Residue replacements in a nanobody against a DUF2283 protein

The target is a bacterial DUF2283 domain-containing protein.

Target sequence: MKFHYYPETDSLYISLLDQPSVDSQEVADGIVLDFDAAGRLVGLDIDHASQTVDLSRLEASSLPIASLSLARDAAA

Starting nanobody, numbered sequentially rather than by an antibody scheme: QVQLQESGGGLVQAGGSLRLSCTTSGFTSDIKIISWFRQAPGEEREFVGAISLRDGNTDYADSVKGRFTISRDNAKNTFYLQMNSLKTEDTAVYYCAALLIVPVPPDRATKYGFWGQGTQVTVSS

All structures and effects described here come from a structural model, so they are plausible predictions that no experiment has checked.

The first variant carries S52Y, in the nanobody's CDR2 loop, and is predicted to strengthen binding greatly. The starting design cannot be placed reliably on the target, whereas the variant settles into a defined position with Y52 against target P20. Aromatic rings stack well on proline, so tyrosine probably supplies an anchor that serine is too small to offer. This variant becomes the template, the design on which further replacements are made and judged.

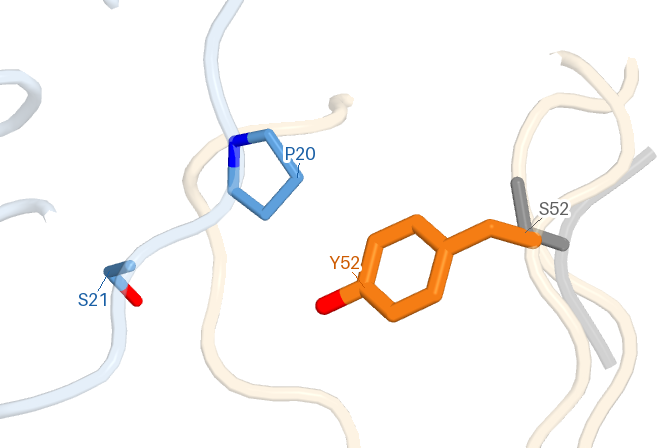
S52Y is shown near target P20 and S21, with the old side chain in gray, the new one in orange and target residues in blue. The close-ups each come from a single predicted structure, whose polar contacts are dashed; the text counts only contacts that most of the models share.

In CDR3, the replacement P103S has a strongly negative predicted effect. In the template, P103 rests against target Y13, S15 and V42, and its backbone hydrogen-bonds to target Y13 and S21. With serine, the model finds no dependable binding arrangement. Serine lacks both the nonpolar ring and the backbone restraint of proline, and either loss could unsettle the loop. The template is unchanged.

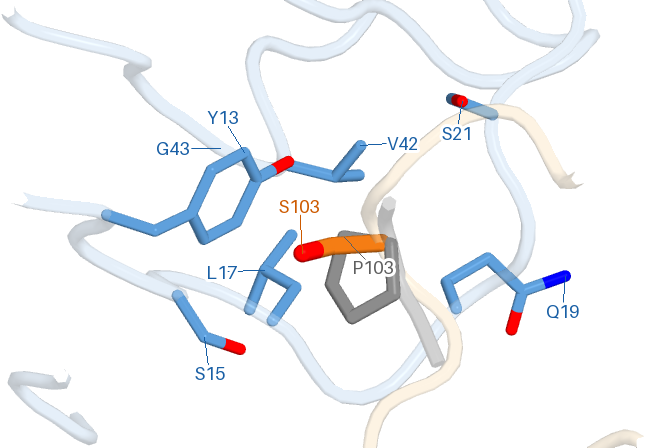
P103S is shown with target Y13, S15, S21 and V42.

One residue earlier, V102Y is predicted to be very harmful. The nanobody's V102 fits against the target loop formed by D18, Q19 and P20, and with tyrosine in its place the complex is no longer well defined. The likely reason is that a site suited to a compact, branched side chain cannot take a long aromatic one. Valine stays.

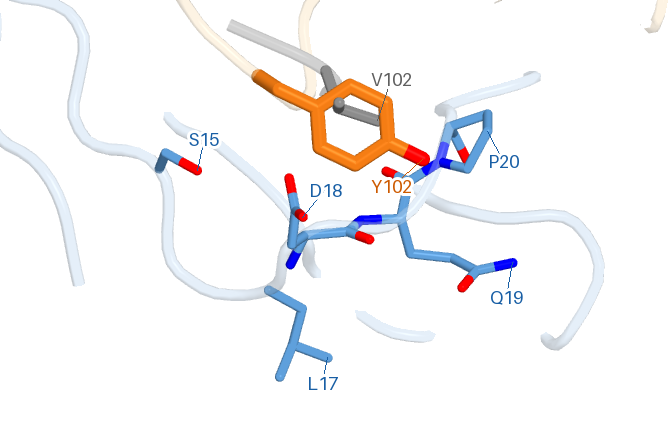
V102Y is shown beside target D18, Q19 and P20.

The CDR1 replacement F27L is predicted to be harmless, but brings no gain. Neither phenylalanine nor leucine keeps up a contact with the target, which is consistent with one hydrophobic residue serving about as well as the other. The replacement is not carried forward.

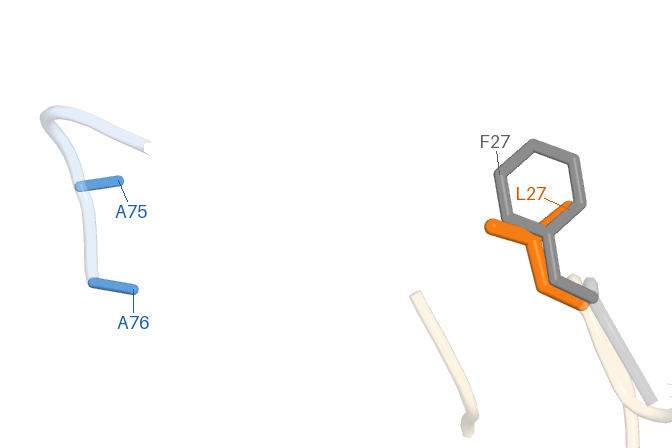
F27L is shown with target A75 and A76.

Back in CDR3, P103G is predicted to strengthen binding. Glycine keeps the backbone hydrogen bond to target S21 but gives up the one to target Y13, along with all of proline's packing. The contacts alone therefore do not explain the gain, and neither does small size, since serine fares badly here. One possibility is that glycine, which reaches backbone angles that are unfavorable for other residues, lets the loop sit with less strain. The template now carries S52Y and P103G.

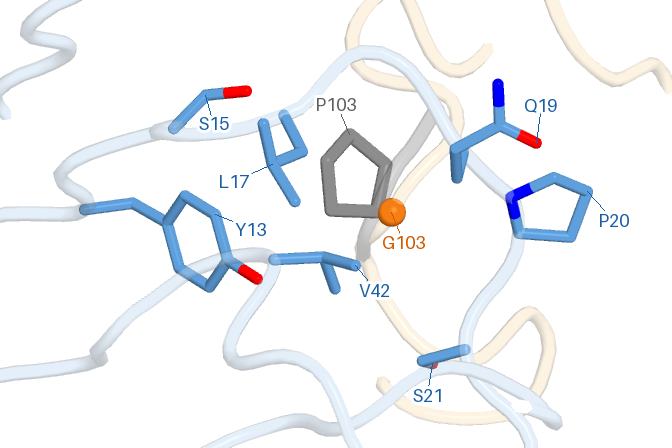
P103G is shown among target Y13, S15, S21 and V42.

For K32W, in CDR1, the predicted effect is large and negative. The original lysine only grazes target K2, while the tryptophan lies against target P20. Exchanging a like-charge neighbor for a packing contact sounds favorable, so the cause is not evident. The bulky indole may disturb the way the nanobody's Y52 and V102 meet that same proline. The template keeps K32.

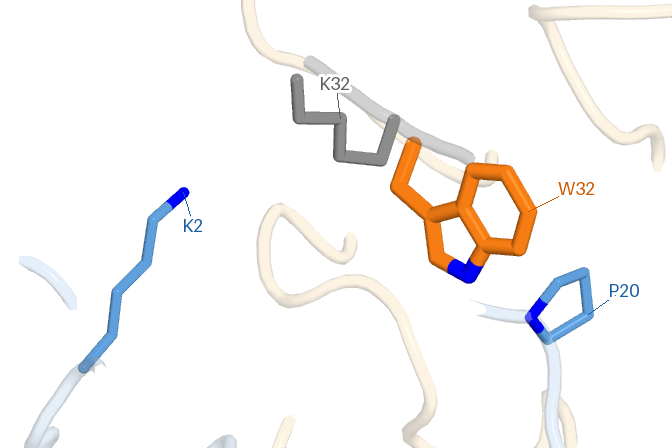
K32W is shown with target K2 and P20.

The CDR3 replacement K111R is predicted to weaken binding sharply. In the template, K111 lies against target Y6 and Y13, hydrogen-bonds to target S11 and forms a salt bridge with target D45. It also makes a backbone hydrogen bond to target Y6. Arginine preserves the charge, yet the variant has no reliable placement. Its longer side chain and broad guanidinium group presumably fit poorly where lysine's small amino group meets two partners at once. The variant is set aside.

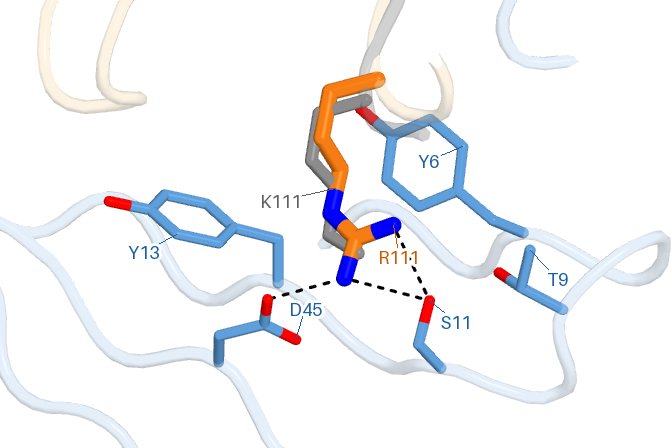
K111R is shown with target Y6, S11, Y13 and D45.

V104T, also in CDR3, is predicted to do considerable harm. The nanobody's V104 leans on target Y13, and with threonine the model cannot settle on a complex. The two side chains have nearly the same shape, differing by a hydroxyl in place of a methyl group. This points to polarity as the problem, since a hydroxyl pressed against an aromatic ring may lose its water without gaining a good partner. V104 is retained.

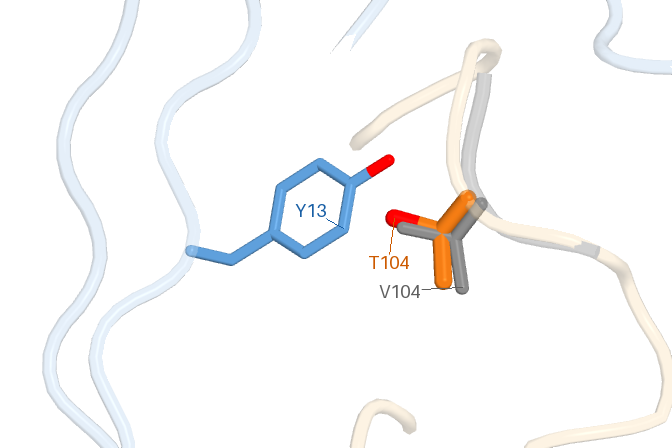
V104T is shown next to target Y13.

With K111V, the predicted effect is strongly negative. The template's lysine reaches past target Y6 and Y13 to S11 and D45, whereas the valine variant yields no trustworthy arrangement. Valine is short and uncharged, so it can supply neither the side-chain hydrogen bond nor the salt bridge, and it probably covers less of the tyrosines. Lysine remains in the template.

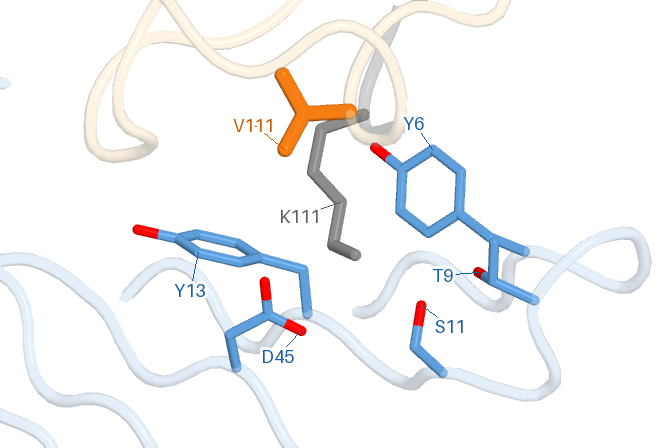
K111V is shown among target Y6, S11, Y13 and D45.

The variant R108Y, in CDR3, is predicted to bind much more weakly. The nanobody's R108 forms salt bridges with target D34 and D45, and once it is replaced the binding position becomes uncertain. Arginine can spread its positive charge and hydrogen bonds across neighboring carboxylates. A neutral tyrosine cannot, which likely leaves this acidic patch poorly matched. R108 is kept.

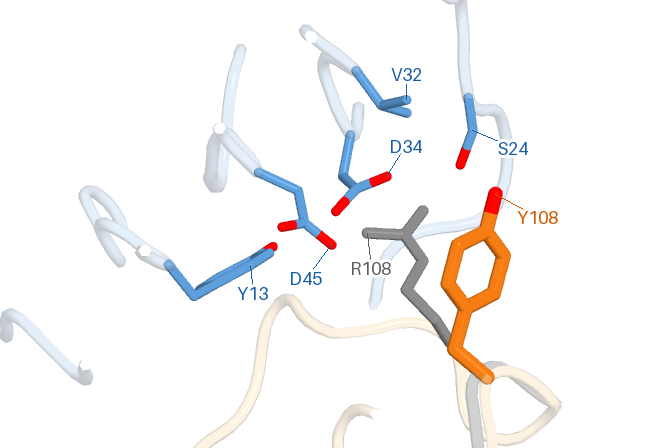
R108Y is shown with target Y13, D34 and D45.

In CDR2, R54G is predicted to leave binding about the same. Arginine hydrogen-bonds to the backbone of target D18, while glycine makes no lasting contact. That bond seems to be worth little, perhaps because water can replace it and holding a flexible arginine still has a cost. A visible contact is thus not always an important one. The template does not change.

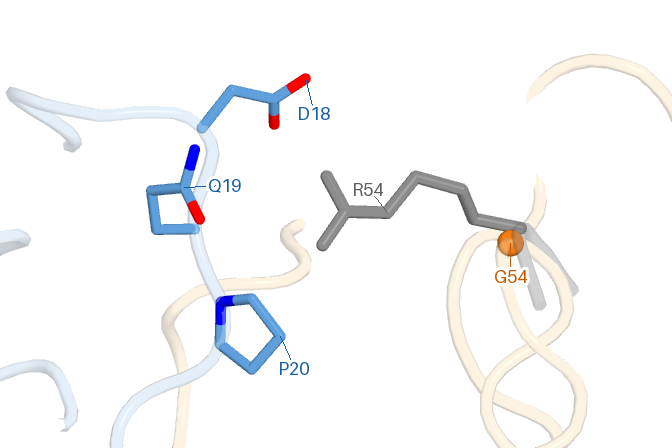
R54G is shown beside target D18, Q19 and P20.

The CDR3 replacement L100E is predicted to be helpful. Leucine only brushes target K2, and glutamate makes similarly light contact with target K2 and H4. No salt bridge appears, so the explanation is tentative. A negative charge may complement the target's nearby lysine, and it may suit the edge of the interface better than a hydrophobic group. L100E joins S52Y and P103G in the template.

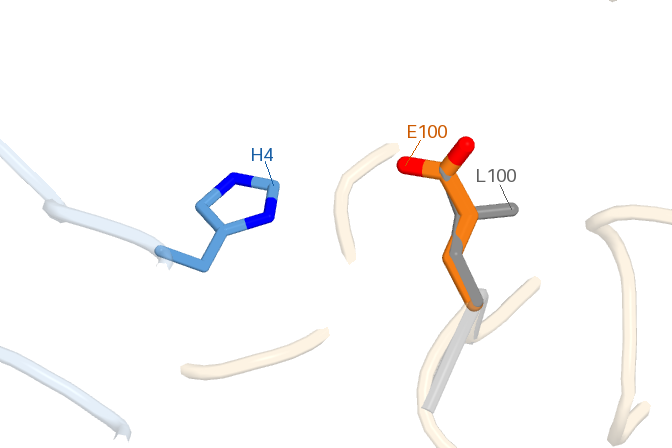
L100E is shown near target H4.

On this template, K111M is predicted to weaken binding greatly. Methionine preserves the packing against target Y6 and Y13 and also touches target D45, but the salt bridge to D45 and the hydrogen bond to target S11 are gone. Elsewhere, the nanobody's K32 no longer sits close to the like charge of target K2, which does not rescue the variant. Because methionine resembles lysine's hydrocarbon stem, this comparison suggests that the charged tip itself matters. The variant is dropped.

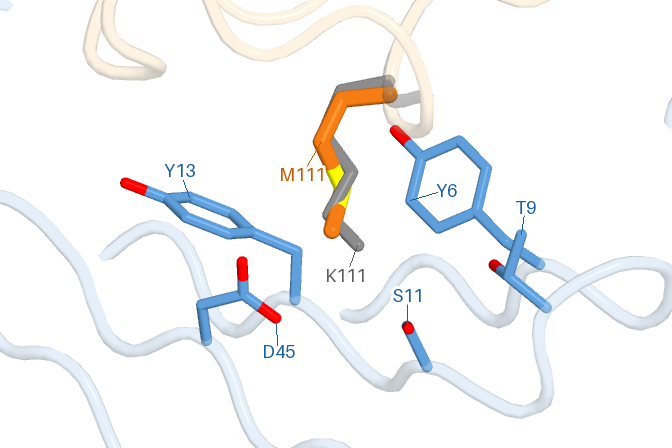
K111M is shown with target Y6, S11, Y13 and D45.

The predicted effect of G103H is heavily negative. The template's G103 engages target S21 through a backbone hydrogen bond, and the histidine variant has no clear seat on the target. An imidazole ring probably crowds this part of the loop while also removing glycine's backbone freedom. Glycine stays.

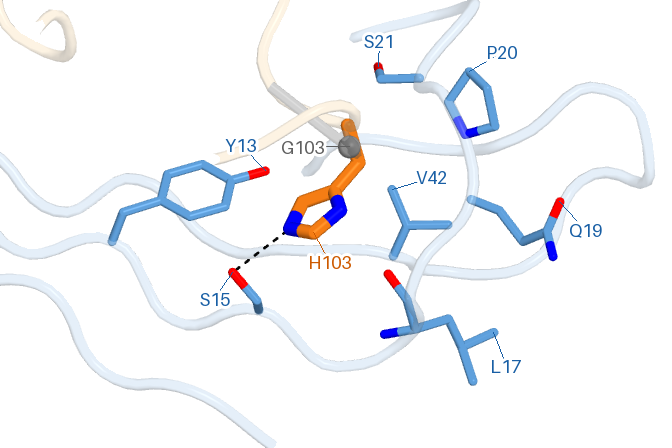
G103H is shown among target Y13, S15, S21 and V42.

At the same position, G103F is predicted to be very harmful. In place of glycine's hydrogen bond to target S21, phenylalanine presses against target D18, Q19 and P20, and its neighbors change partners. The nanobody's V102 leaves target D18 and Q19 and meets target K2 and Y13, while its I101 loses target Y13 and gains a backbone hydrogen bond to target K2. The ring appears to take over the site of V102 and push the loop out of register, a shift that the new contacts do not repay. The template keeps G103.

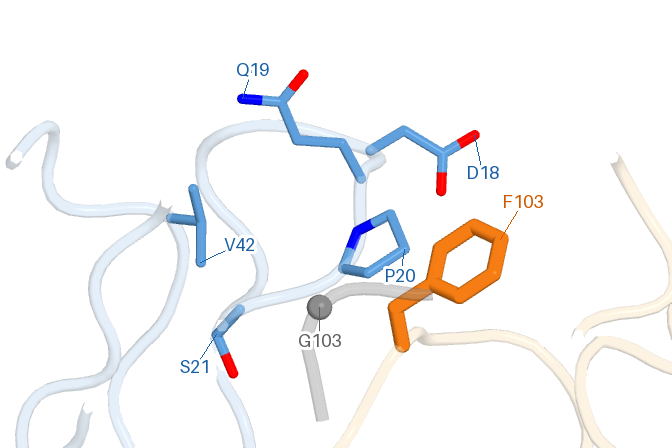
G103F is shown with target D18, Q19, P20 and S21.

Further along CDR3, P105Q is predicted to weaken binding. Proline sits against target D34, whereas glutamine instead hydrogen-bonds to target S21, including its backbone. Those bonds probably fail to make up for proline's packing and rigidity, since polar groups must give up bonds to water in order to pair. The replacement is not adopted.

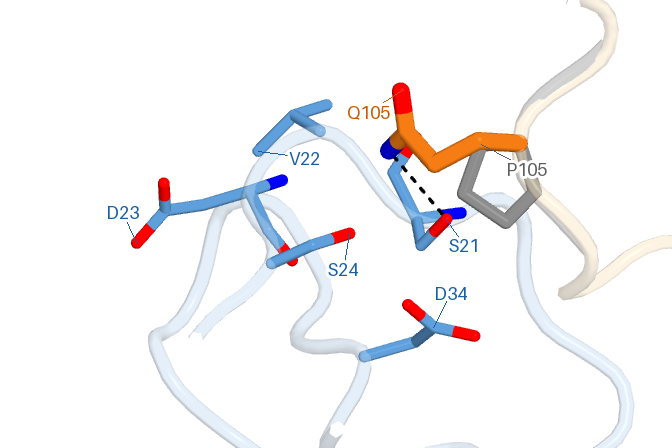
P105Q is shown near target S21, S24 and D34.

For P105H, the model predicts a large loss of binding strength. Histidine gives up the packing against target D34 and only skims target S21. The nanobody's K111 also loses its contact with target Y13, and its K32 is no longer close to target K2, which suggests that the disturbance spreads across the interface. Proline is retained.

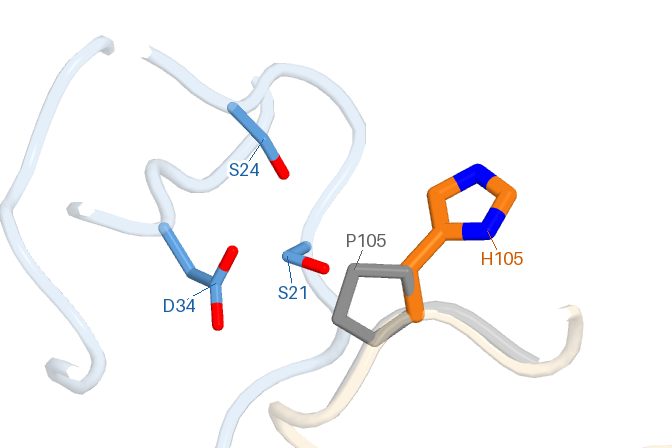
P105H is shown with target S21, S24 and D34.

The best design of the series is the template carrying S52Y, L100E and P103G. It is predicted to bind far more strongly than the starting nanobody, although confidence in its modelled interface is only moderate.

Final sequence: QVQLQESGGGLVQAGGSLRLSCTTSGFTSDIKIISWFRQAPGEEREFVGAIYLRDGNTDYADSVKGRFTISRDNAKNTFYLQMNSLKTEDTAVYYCAALEIVGVPPDRATKYGFWGQGTQVTVSS

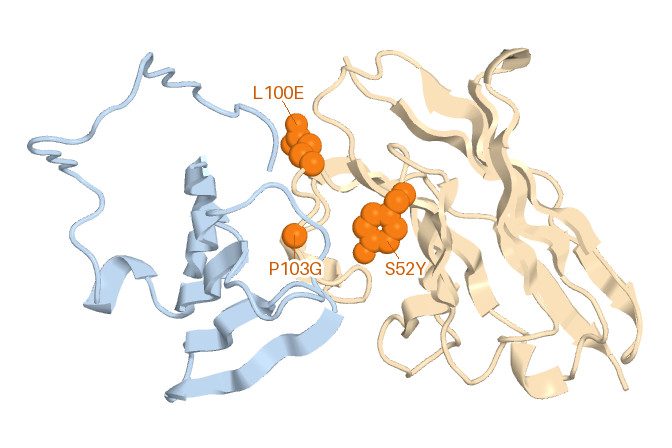
The final complex is shown with the target in pale blue, the nanobody in pale orange and the replacements S52Y, L100E and P103G as orange spheres.

Against this target, the predictions favor an interface carried mainly by CDR3, supported by a tyrosine at nanobody position 52 that meets target P20. Two positive side chains match the target's acidic strand residues: R108 pairs with target D34 and D45, and K111 reaches target D45 and S11 while lying along target Y6 and Y13. Lysine is preferred at position 111 over arginine, methionine and valine, apparently because both shape and charge count.

In the middle of CDR3, the predictions favor compact nonpolar side chains, with V102 against the target loop from D18 to P20, V104 against target Y13 and P105 against target D34. Glycine is the best residue tried at position 103, where the backbone bonds to target S21, and glutamate is preferred to leucine at position 100, near target K2 and H4. The nanobody's I101 also rests on target H4 and Y13, and its T110 on target T9, but no variant tests them. Positions 27 and 54 tolerate the replacements tried.

The predictions argue against aromatic side chains at nanobody positions 32, 102, 103 and 105, against polar replacements from 103 to 105, and against removing the charge at 108 or 111. They favor preserving the fit of the CDR3 loop over adding contacts that disturb it.